Researcher: The target is a lipoate--protein ligase from Thermoprotei, possibly just one domain of it: MLRKFVFKAKKGLIRVKVDANGTIHEIQITGDFFIYPEEALPLLEKKLIGTPYEKEEVKRAISSFVRENNVQMPFVTEEDFVRAIMGES

The starting binder is a nanobody: QWQLVESGGGLVQAGGSLRLSCTASGFTGSIRISGWYRQTAGNEREWVAFIRSGGDLDYADSVKGRFTISRDNAKNTVYLQMNSLKPEDTAVYYCAAKRLASETRSGNKYYWGQGTPVTVSS

In silico complex, binder last:
Amino acid sequence: MLRKFVFKAKKGLIRVKVDANGTIHEIQITGDFFIYPEEALPLLEKKLIGTPYEKEEVKRAISSFVRENNVQMPFVTEEDFVRAIMGES
Amino acid sequence: QWQLVESGGGLVQAGGSLRLSCTASGFTGSIRISGWYRQTAGNEREWVAFIRSGGDLDYADSVKGRFTISRDNAKNTVYLQMNSLKPEDTAVYYCAAKRLASETRSGNKYYWGQGTPVTVSS
Repeated sequence: MLRKFVFKAKKGLIRVKVDANGTIHEIQITGDFFIYPEEALPLLEKKLIGTPYEKEEVKRAISSFVRENNVQMPFVTEEDFVRAIMGES
Repeated sequence: QWQLVESGGGLVQAGGSLRLSCTASGFTGSIRISGWYRQTAGNEREWVAFIRSGGDLDYADSVKGRFTISRDNAKNTVYLQMNSLKPEDTAVYYCAAKRLASETRSGNKYYWGQGTPVTVSS
């Protein structure tokens, strides 16, 4: 089931296009935010494929990814990405 | 042929000031200098100061209150005013640019300058 979300973070905007049926089959994350290193975004999308489409599982996947890859996100938080992916306003 | 040109680096004593400049030229389409990173030997680049398309500013905690980022859109130039410099600020400083229309996935590509060395002596 394909879902499209726009999440307005305090200092950024995260757009998500996610196709999930129990697990994430495809996901694209775009918007107005900074993420470094620049290859982190496609790698995060790849990490999320196969993750159960549930808040705690998505949260765990993002948290481990950010830690393992020393990801820097000046304007947005891990929670902002979790909320954007899950469609929380 | 696009260029990002940093200037203003050099040797300065602790407590001193430097002003870095970054000017973009030769890009096709819209480009915006988004901020400054720095890198010490043996470490990854770390962000220092950013300016978002909407004008919001953010700074790394280690430089808040000492560094100020500003932009002159007419000159396509971004400045970093560095005051109260400490030996820990010694690094190569890089400016980074992104496309204006481009908070899309393709817009996460950064364009980097060559870097300008800053040395702060005690």

Numbering is sequential along each chain. What is the site like?

Modeller: It combines a strand carrying target Asp32 with loops bearing aromatic Phe34, Tyr36 and Phe75 and charged Lys11 and Glu38. Every structure and outcome here is a computed prediction, with no binding measurements behind it.

Researcher: Binder Asn108 in CDR3 hydrogen-bonds to the backbone of target Glu38, a residue that binder Lys109 grazes. Say we engineer in Asn108Asp/Lys109Phe. Gain, loss, or no real change?

Modeller: A predicted loss, so the starting design remains the parent, our best so far. The variant has no reliable placement, leaving no contacts to explain why.

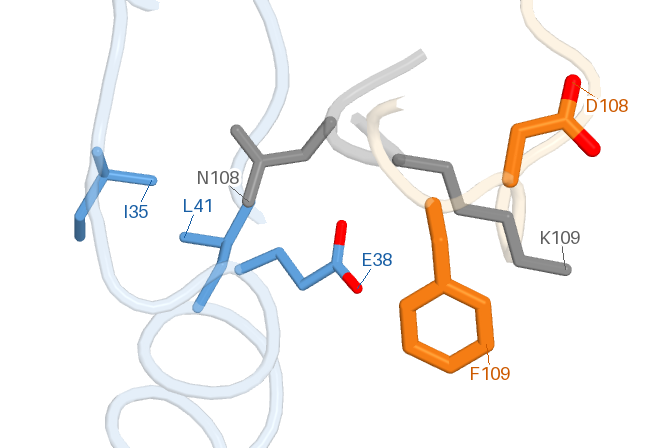
Asn108Asp/Lys109Phe is overlaid on the parent's pose near target Ile35, Glu38 and Leu41, with old side chains gray, new ones orange and target residues blue. The close-ups each come from a single predicted structure, whose polar contacts are dashed; a bond that most other predictions lack is treated as absent in the text.

Researcher: Binder Phe50 in CDR2 rests on target Phe34, Pro74 and Phe75, while Tyr110 in CDR3 meets target Tyr36 and Glu38. Does Phe50Ile/Tyr110Arg do anything to binding at all?

Modeller: Yes, it weakens predicted binding. The pose is uncertain, and either substitution could be responsible.

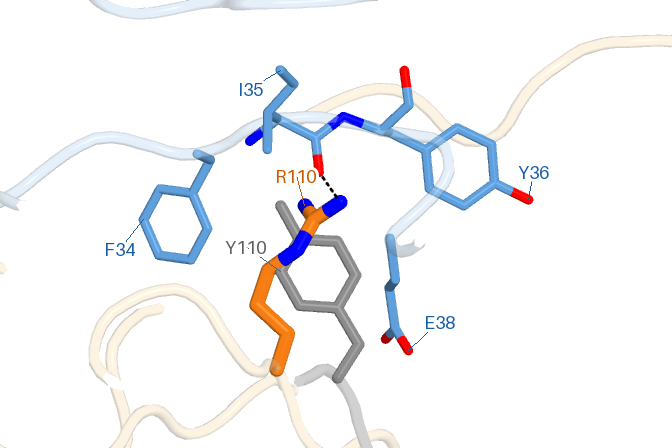
Tyr110Arg is shown with target Phe34, Ile35, Tyr36 and Glu38.

Researcher: In CDR2, Arg52 forms a salt bridge with target Asp32 and bonds to the target's Lys11 backbone. It and binder Asp58 touch target Phe75. Arg52Asn/Asp58Ala: keep or toss?

Modeller: Keep; modelled binding improves, making this the parent. Asn52 retains the Lys11 and Phe75 contacts without the salt bridge, and Ala58 lies against target Pro74 and Phe75. A methyl group plausibly suits that nonpolar patch better than a carboxylate, though this step cannot separate the substitutions.

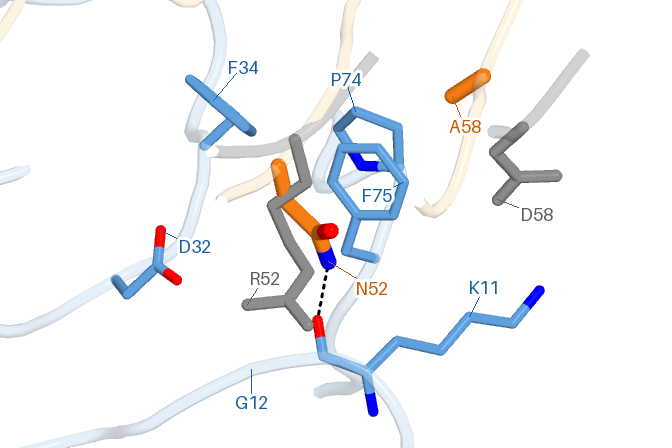
Arg52Asn/Asp58Ala is shown with target Lys11, Asp32, Pro74 and Phe75.

Researcher: In CDR2, Ile51 brushes target Phe34 and Phe75, and Ser53 hydrogen-bonds to target Asp32. Binder Tyr110 now leans on target Glu38. Does Ile51Trp/Ser53Arg/Tyr110Asn sacrifice binding strength?

Modeller: Yes, predicted strength is sacrificed. Trp51 and Asn110 keep similar contacts, but Arg53 bonds to Asp32 only through its backbone. Losing the hydroxyl may contribute.

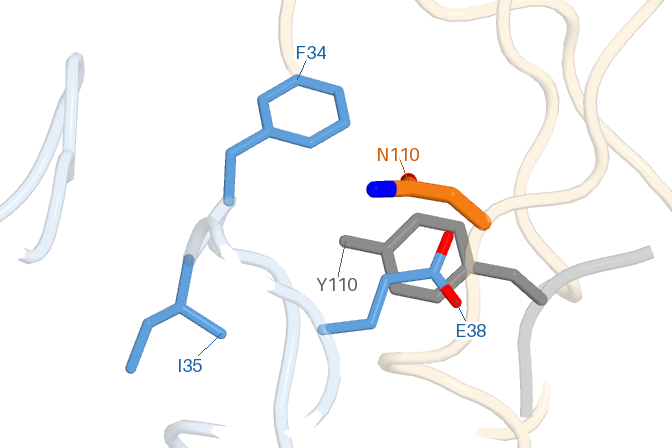
Tyr110Asn is shown with target Phe34, Ile35 and Glu38.

Researcher: Binder Ser34 in CDR1 sits against target Phe34, and binder Asn52 contacts target Lys11 and Phe75. What is your best estimate: does Ser34Thr/Asn52Ser strengthen, weaken or preserve binding?

Modeller: Weakens, by this prediction. Neither new residue holds a lasting contact with the target. Serine may be too short to reach what both arginine and asparagine reach from position 52.

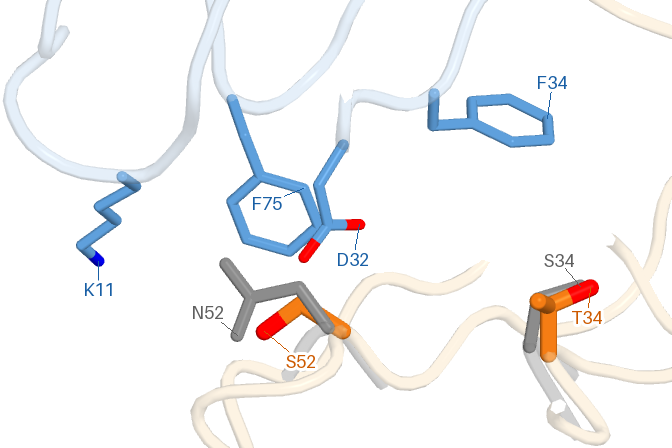
Ser34Thr/Asn52Ser is shown with target Lys11, Asp32, Phe34 and Phe75.

Researcher: Binder Asn52 has those same partners, Thr104 in CDR3 skims target Gln28 and Thr30, and binder Tyr110 touches target Glu38. Say we introduce Asn52Ser/Thr104Ile/Tyr110Trp. Gain, loss, or no real change?

Modeller: A large predicted loss, with no dependable pose. Asn52Ser is again a suspect, but again it comes with other substitutions.

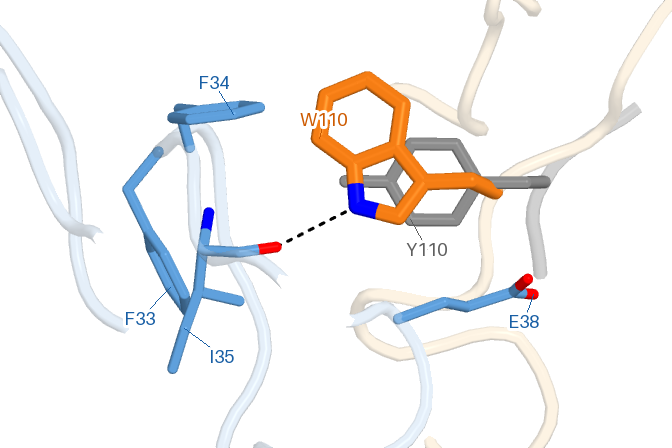
Tyr110Trp is shown with target Phe33, Phe34, Ile35 and Glu38.

Researcher: Ile33 in CDR1 has no stable contact, while binder Phe50 covers target Phe34, Pro74 and Phe75. Does Ile33Pro/Phe50Gly affect binding at all?

Modeller: Yes, it strengthens computed binding and becomes the parent. Pro33 makes no stable contact either, and Gly50 only grazes Phe75. Elsewhere, binder Leu57 and Asn108 gain hydrogen bonds to target Lys11 and Glu38 respectively, while some framework contacts with target Tyr36 disappear. Removing the ring or stiffening CDR1 may let the binder settle differently.

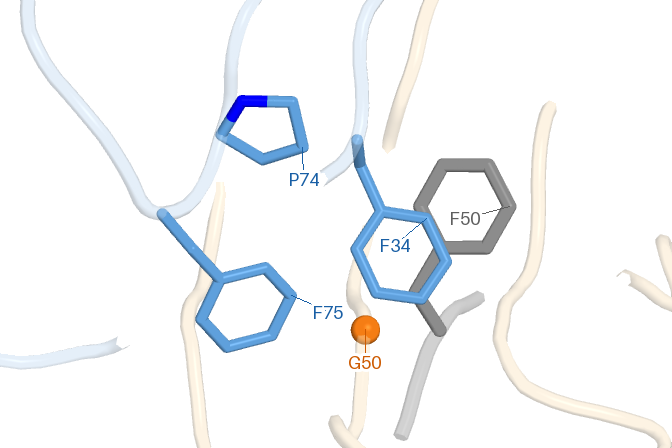
Phe50Gly is shown with target Phe34, Pro74 and Phe75.

Researcher: In CDR3, Ser102 bonds backbone to backbone with target Gly31, Glu103 brushes target Arg15 and Thr30, and Arg105 forms a salt bridge with target Glu45. Ser102Thr/Glu103Arg/Arg105Lys: keep or toss?

Modeller: Either. Predicted binding is about the same, and the parent stays. Thr102 and Arg103 just reach Arg15, and Lys105 has no regular partner, suggesting that the lost bonds contribute little.

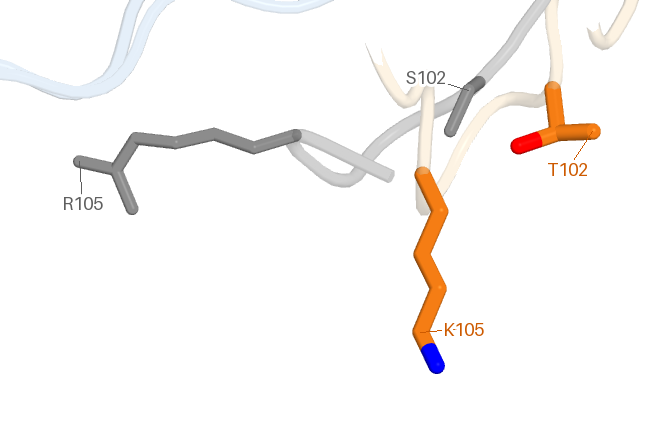
Ser102Thr/Arg105Lys is shown with the parent overlaid on the new pose and no target residue near enough to draw.

Researcher: Binder Ser53 bonds to target Asp32. Binder Tyr110 now lies across target Ile35, Tyr36 and Glu38, hydrogen-bonding to Ile35 and Glu38. Does Ser53Gly/Tyr110Ser sacrifice strength?

Modeller: Yes, a great deal in the prediction. Gly53 offers Asp32 only a backbone bond. Ser110 adds a bond to Glu38 but gives up Ile35 and Tyr36. The missing hydroxyl at 53 and reduced bulk at 110 could both matter.

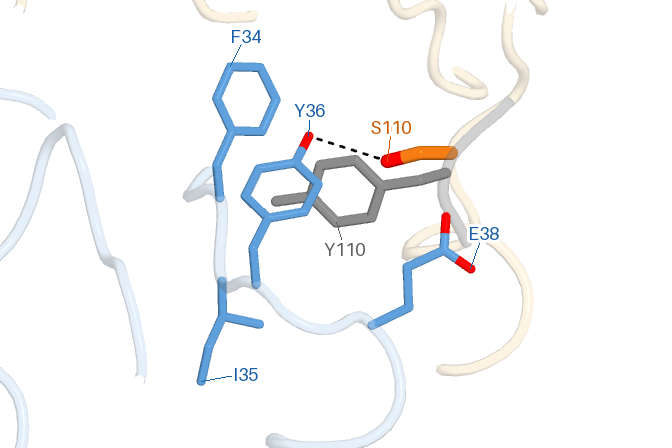
Tyr110Ser is shown with target Phe34, Ile35, Tyr36 and Glu38.

Researcher: Binder Ser34 touches target Phe34, and Asp56 in CDR2 touches target Lys11 and Phe75. Binder Asn108 bonds to the target backbone at Ile35 and Glu38 and meets Leu41. Would you estimate that Ser34Met/Asp56Asn/Asn108His strengthens, weakens or preserves binding?

Modeller: Strengthens, as modelled, giving a new parent with a shifted pose. Asn56 adds a hydrogen bond to the Lys11 backbone, His108 rests on target Leu41 and Pro42, and Met34 only skims Phe34, which binder Pro33 and Trp47 now contact. An amide can donate to a backbone carbonyl where a carboxylate cannot, which may explain part of the gain.

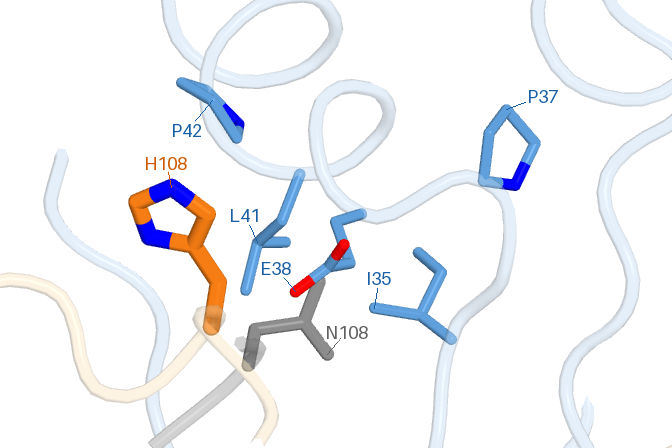
Asn108His is shown with target Ile35, Glu38, Leu41 and Pro42.

Researcher: Binder Ser53 bonds to target Asp32 through backbone and side chain. Binder Tyr110 contacts target Phe34, Ile35 and Glu38. Say we make Ser53Thr/Tyr110Ile. Gain, loss, or no real change?

Modeller: A predicted gain, and both are carried forward. Thr53 preserves the Asp32 bonds. Ile110 drops Ile35 but keeps Phe34 and Glu38, while binder Ala96 and Lys98 close onto Phe34. A compact nonpolar side chain may let CDR3 fit more snugly around that ring.

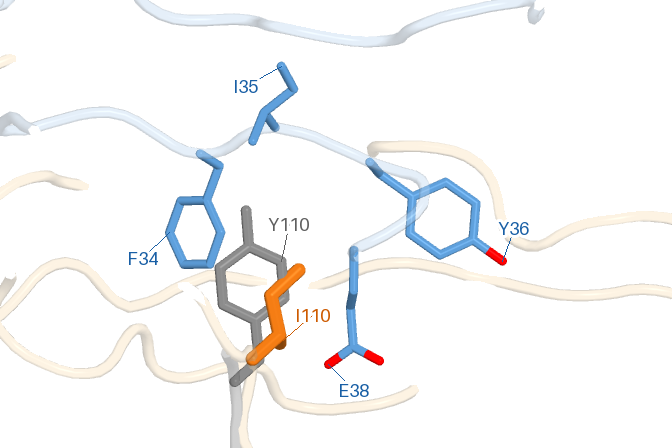
Tyr110Ile is shown with target Phe34, Ile35, Tyr36 and Glu38.

Researcher: Binder Asn56 bonds to the target's Lys11 backbone, and binder Arg105 now only grazes target Gln28. Does Asn56Asp/Arg105Lys do anything to binding?

Modeller: Yes, it is expected to weaken it. Lys105 makes a backbone bond to Gln28, and Asp56 bonds to target Gly12 instead of Lys11. Binder Asn52 also loses bonds to target Lys11 and Asp32, so the carboxylate probably unsettles the CDR2 network, despite the lysine nearby.

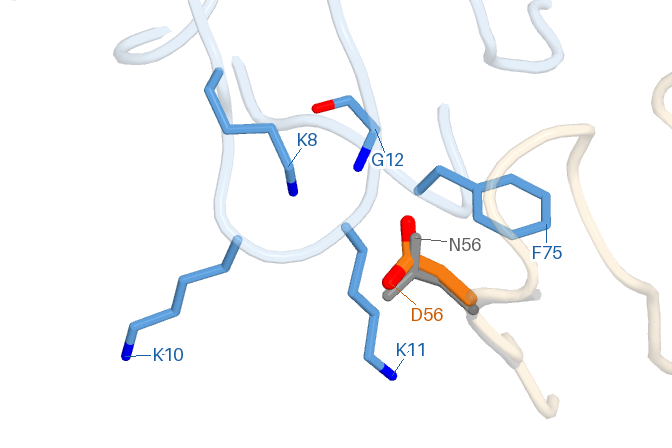
Asn56Asp is shown with target Lys10, Lys11, Gly12 and Phe75.

Researcher: The parent keeps Asn56 on target Lys11 and Phe75, and Ile110 on target Phe34 and Glu38. Asn56Asp/Ile110Tyr: keep or toss?

Modeller: Toss; predicted binding worsens sharply. Asp56 again switches its bond to target Gly12. Tyr110 regains the bond to target Ile35, but binder Ala96 and Lys98 come off Phe34. The previous step shares Asn56Asp and costs less, which suggests that isoleucine suits this pose better than tyrosine.

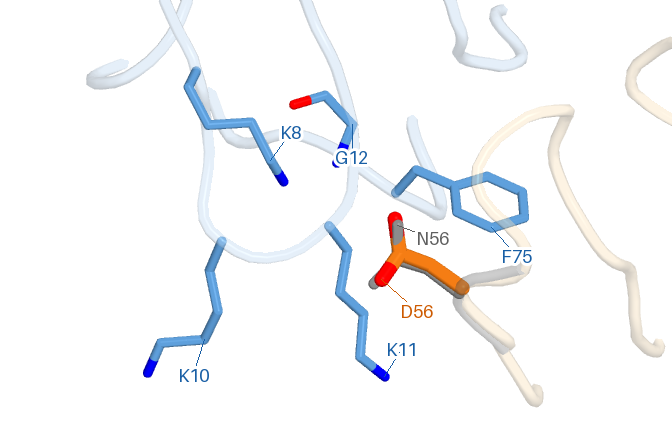
Asn56Asp is shown with target Lys8, Lys10, Lys11, Gly12 and Phe75.

Researcher: Binder Thr104 and Arg105 both lightly brush target Gln28. Does Thr104Gly/Arg105Tyr sacrifice strength?

Modeller: No, computed strength is roughly preserved, and the parent stands. Neither replacement settles on the target, consistent with this stretch of CDR3 being peripheral.

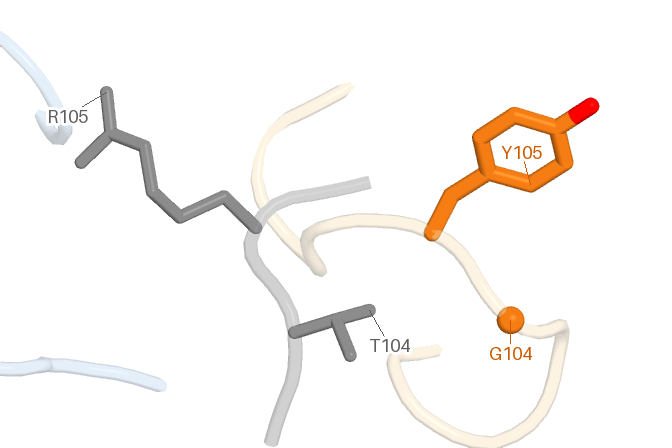
Thr104Gly/Arg105Tyr is shown with the parent overlaid on the new pose and no target residue near enough to draw.

Researcher: Binder Asn56 has its target Lys11 bond and Phe75 contact, while binder Ser102 now has no regular partner. Your estimate for Asn56Met/Ser102Asp: strengthens, weakens or preserves?

Modeller: Weakens, by this prediction. Met56 still touches Lys11 but loses the hydrogen bond and Phe75, and Asp102 just reaches target Thr30. That again points to the amide at 56, although the added charge at 102 could contribute.

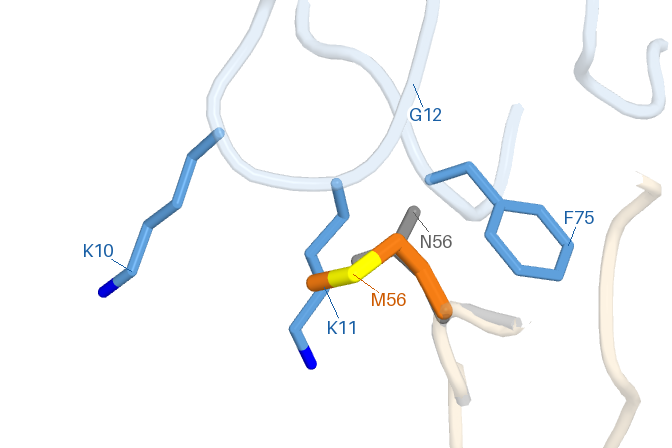
Asn56Met is shown with target Lys10, Lys11, Gly12 and Phe75.

Researcher: Binder Ile51 grazes target Phe75, and binder Ser102 remains unengaged. Say we engineer in Ile51Pro/Ser102Lys. Gain, loss, or no real change?

Modeller: A large predicted loss, without a trustworthy pose to explain it. Proline removes a backbone hydrogen-bond donor and might distort the strand leading into the CDR2 loop, but that is conjecture.

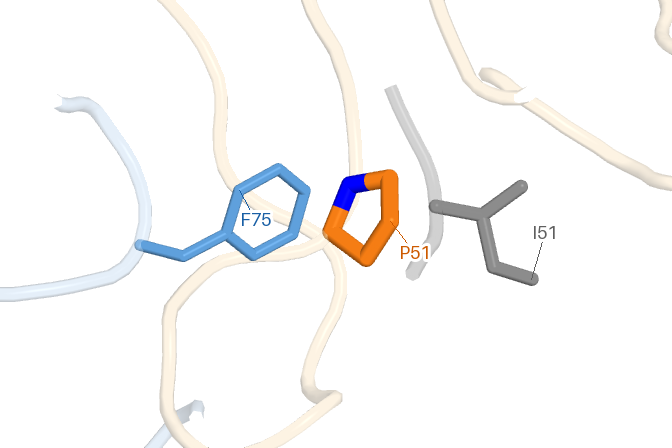
Ile51Pro is overlaid on the parent's pose beside target Phe75.

Researcher: In CDR3, Ala97 skims target Phe34 and Glu103 has no lasting contact. Does Ala97Met/Glu103Gln do anything to binding?

Modeller: Not really; it is predicted to be neutral, so the parent is unchanged. Met97 still only skims Phe34 and Gln103 stays free. Binder Tyr37 picks up contact with Phe34, without evident benefit.

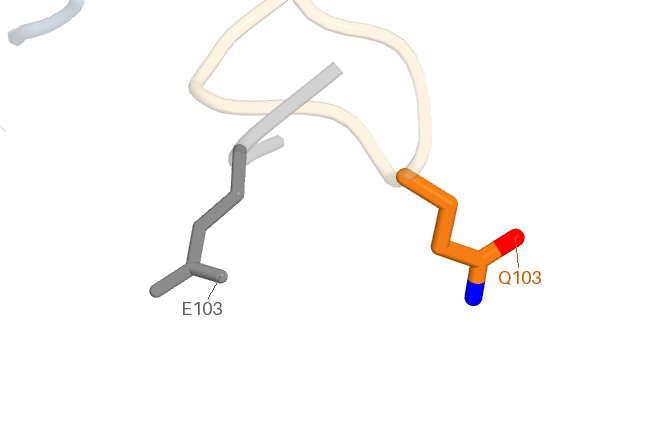
Glu103Gln is shown with the parent overlaid on the new pose and no target residue near enough to draw.

Researcher: Binder Pro33 and Ile110 both press against target Phe34, and Ile110 also contacts target Glu38. Pro33Leu/Ile110Val: keep or toss?

Modeller: Toss; modelled binding is far worse. Val110 keeps the same partners, Leu33 spreads over target Asp32, Phe33, Phe34 and Phe75, and binder Arg32 gains a salt bridge to Asp32. However, binder Asn52 loses its hold on Asp32. Leucine may displace a polar network worth more than the added contacts, though the smaller valine could also cost something.

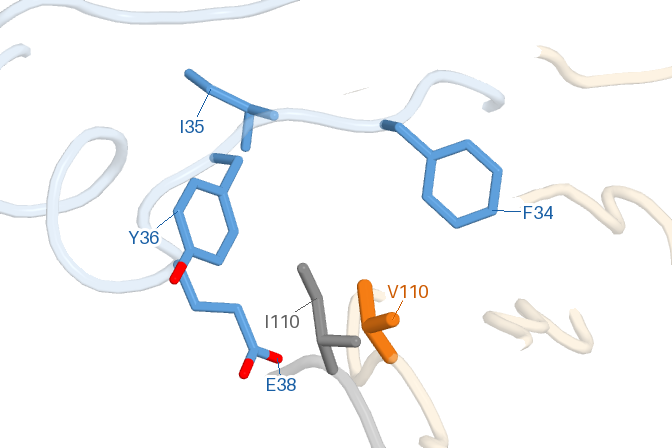
Ile110Val is shown with target Phe34, Ile35, Tyr36 and Glu38.

Researcher: Which design is best overall?

Modeller: The parent formed at the Ser53Thr/Tyr110Ile step: QWQLVESGGGLVQAGGSLRLSCTASGFTGSIRPMGWYRQTAGNEREWVAGINTGGNLAYADSVKGRFTISRDNAKNTVYLQMNSLKPEDTAVYYCAAKRLASETRSGHKIYWGQGTPVTVSS

It carries Ile33Pro/Ser34Met/Phe50Gly/Arg52Asn/Ser53Thr/Asp56Asn/Asp58Ala/Asn108His/Tyr110Ile. It is predicted to be far better than the start, with a confidently modelled interface.

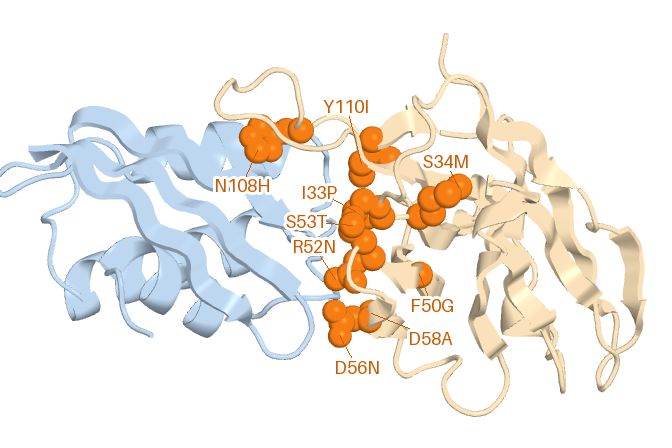
The whole final complex is shown with the target pale blue, the binder pale orange and side chains that differ from the start as orange spheres.

Researcher: What does this target want from a binder?

Modeller: The substitutions come in groups, so preferences at single positions are inferences. Around target Lys11 and Asp32, the predictions favor neutral hydrogen-bonding side chains in CDR2: asparagine at 52 and 56 and a hydroxyl at 53, supported by the backbones of binder Gly54 and Leu57.

They also favor compact nonpolar packing, with binder Ala58 against target Pro74 and Phe75, and binder Pro33, Ala96 and Ile110 around target Phe34, joined by binder Lys98. Framework Trp47 spans those three target residues, so binder position 50 can be glycine. Binder Tyr37, Arg45 and Trp112 surround target Tyr36, and binder His108 meets target Leu41.

Binder positions 102 to 105 tolerate several substitutions without gaining from them. The predictions disfavor designs with serine at 52, aspartate or methionine at 56, no hydroxyl at 53, proline or tryptophan at 51, or leucine at 33, and none of the alternatives at 110 looks preferable to isoleucine. Above all, they argue against adding contacts at the expense of the CDR2 hydrogen bonds or the close fit around target Phe34.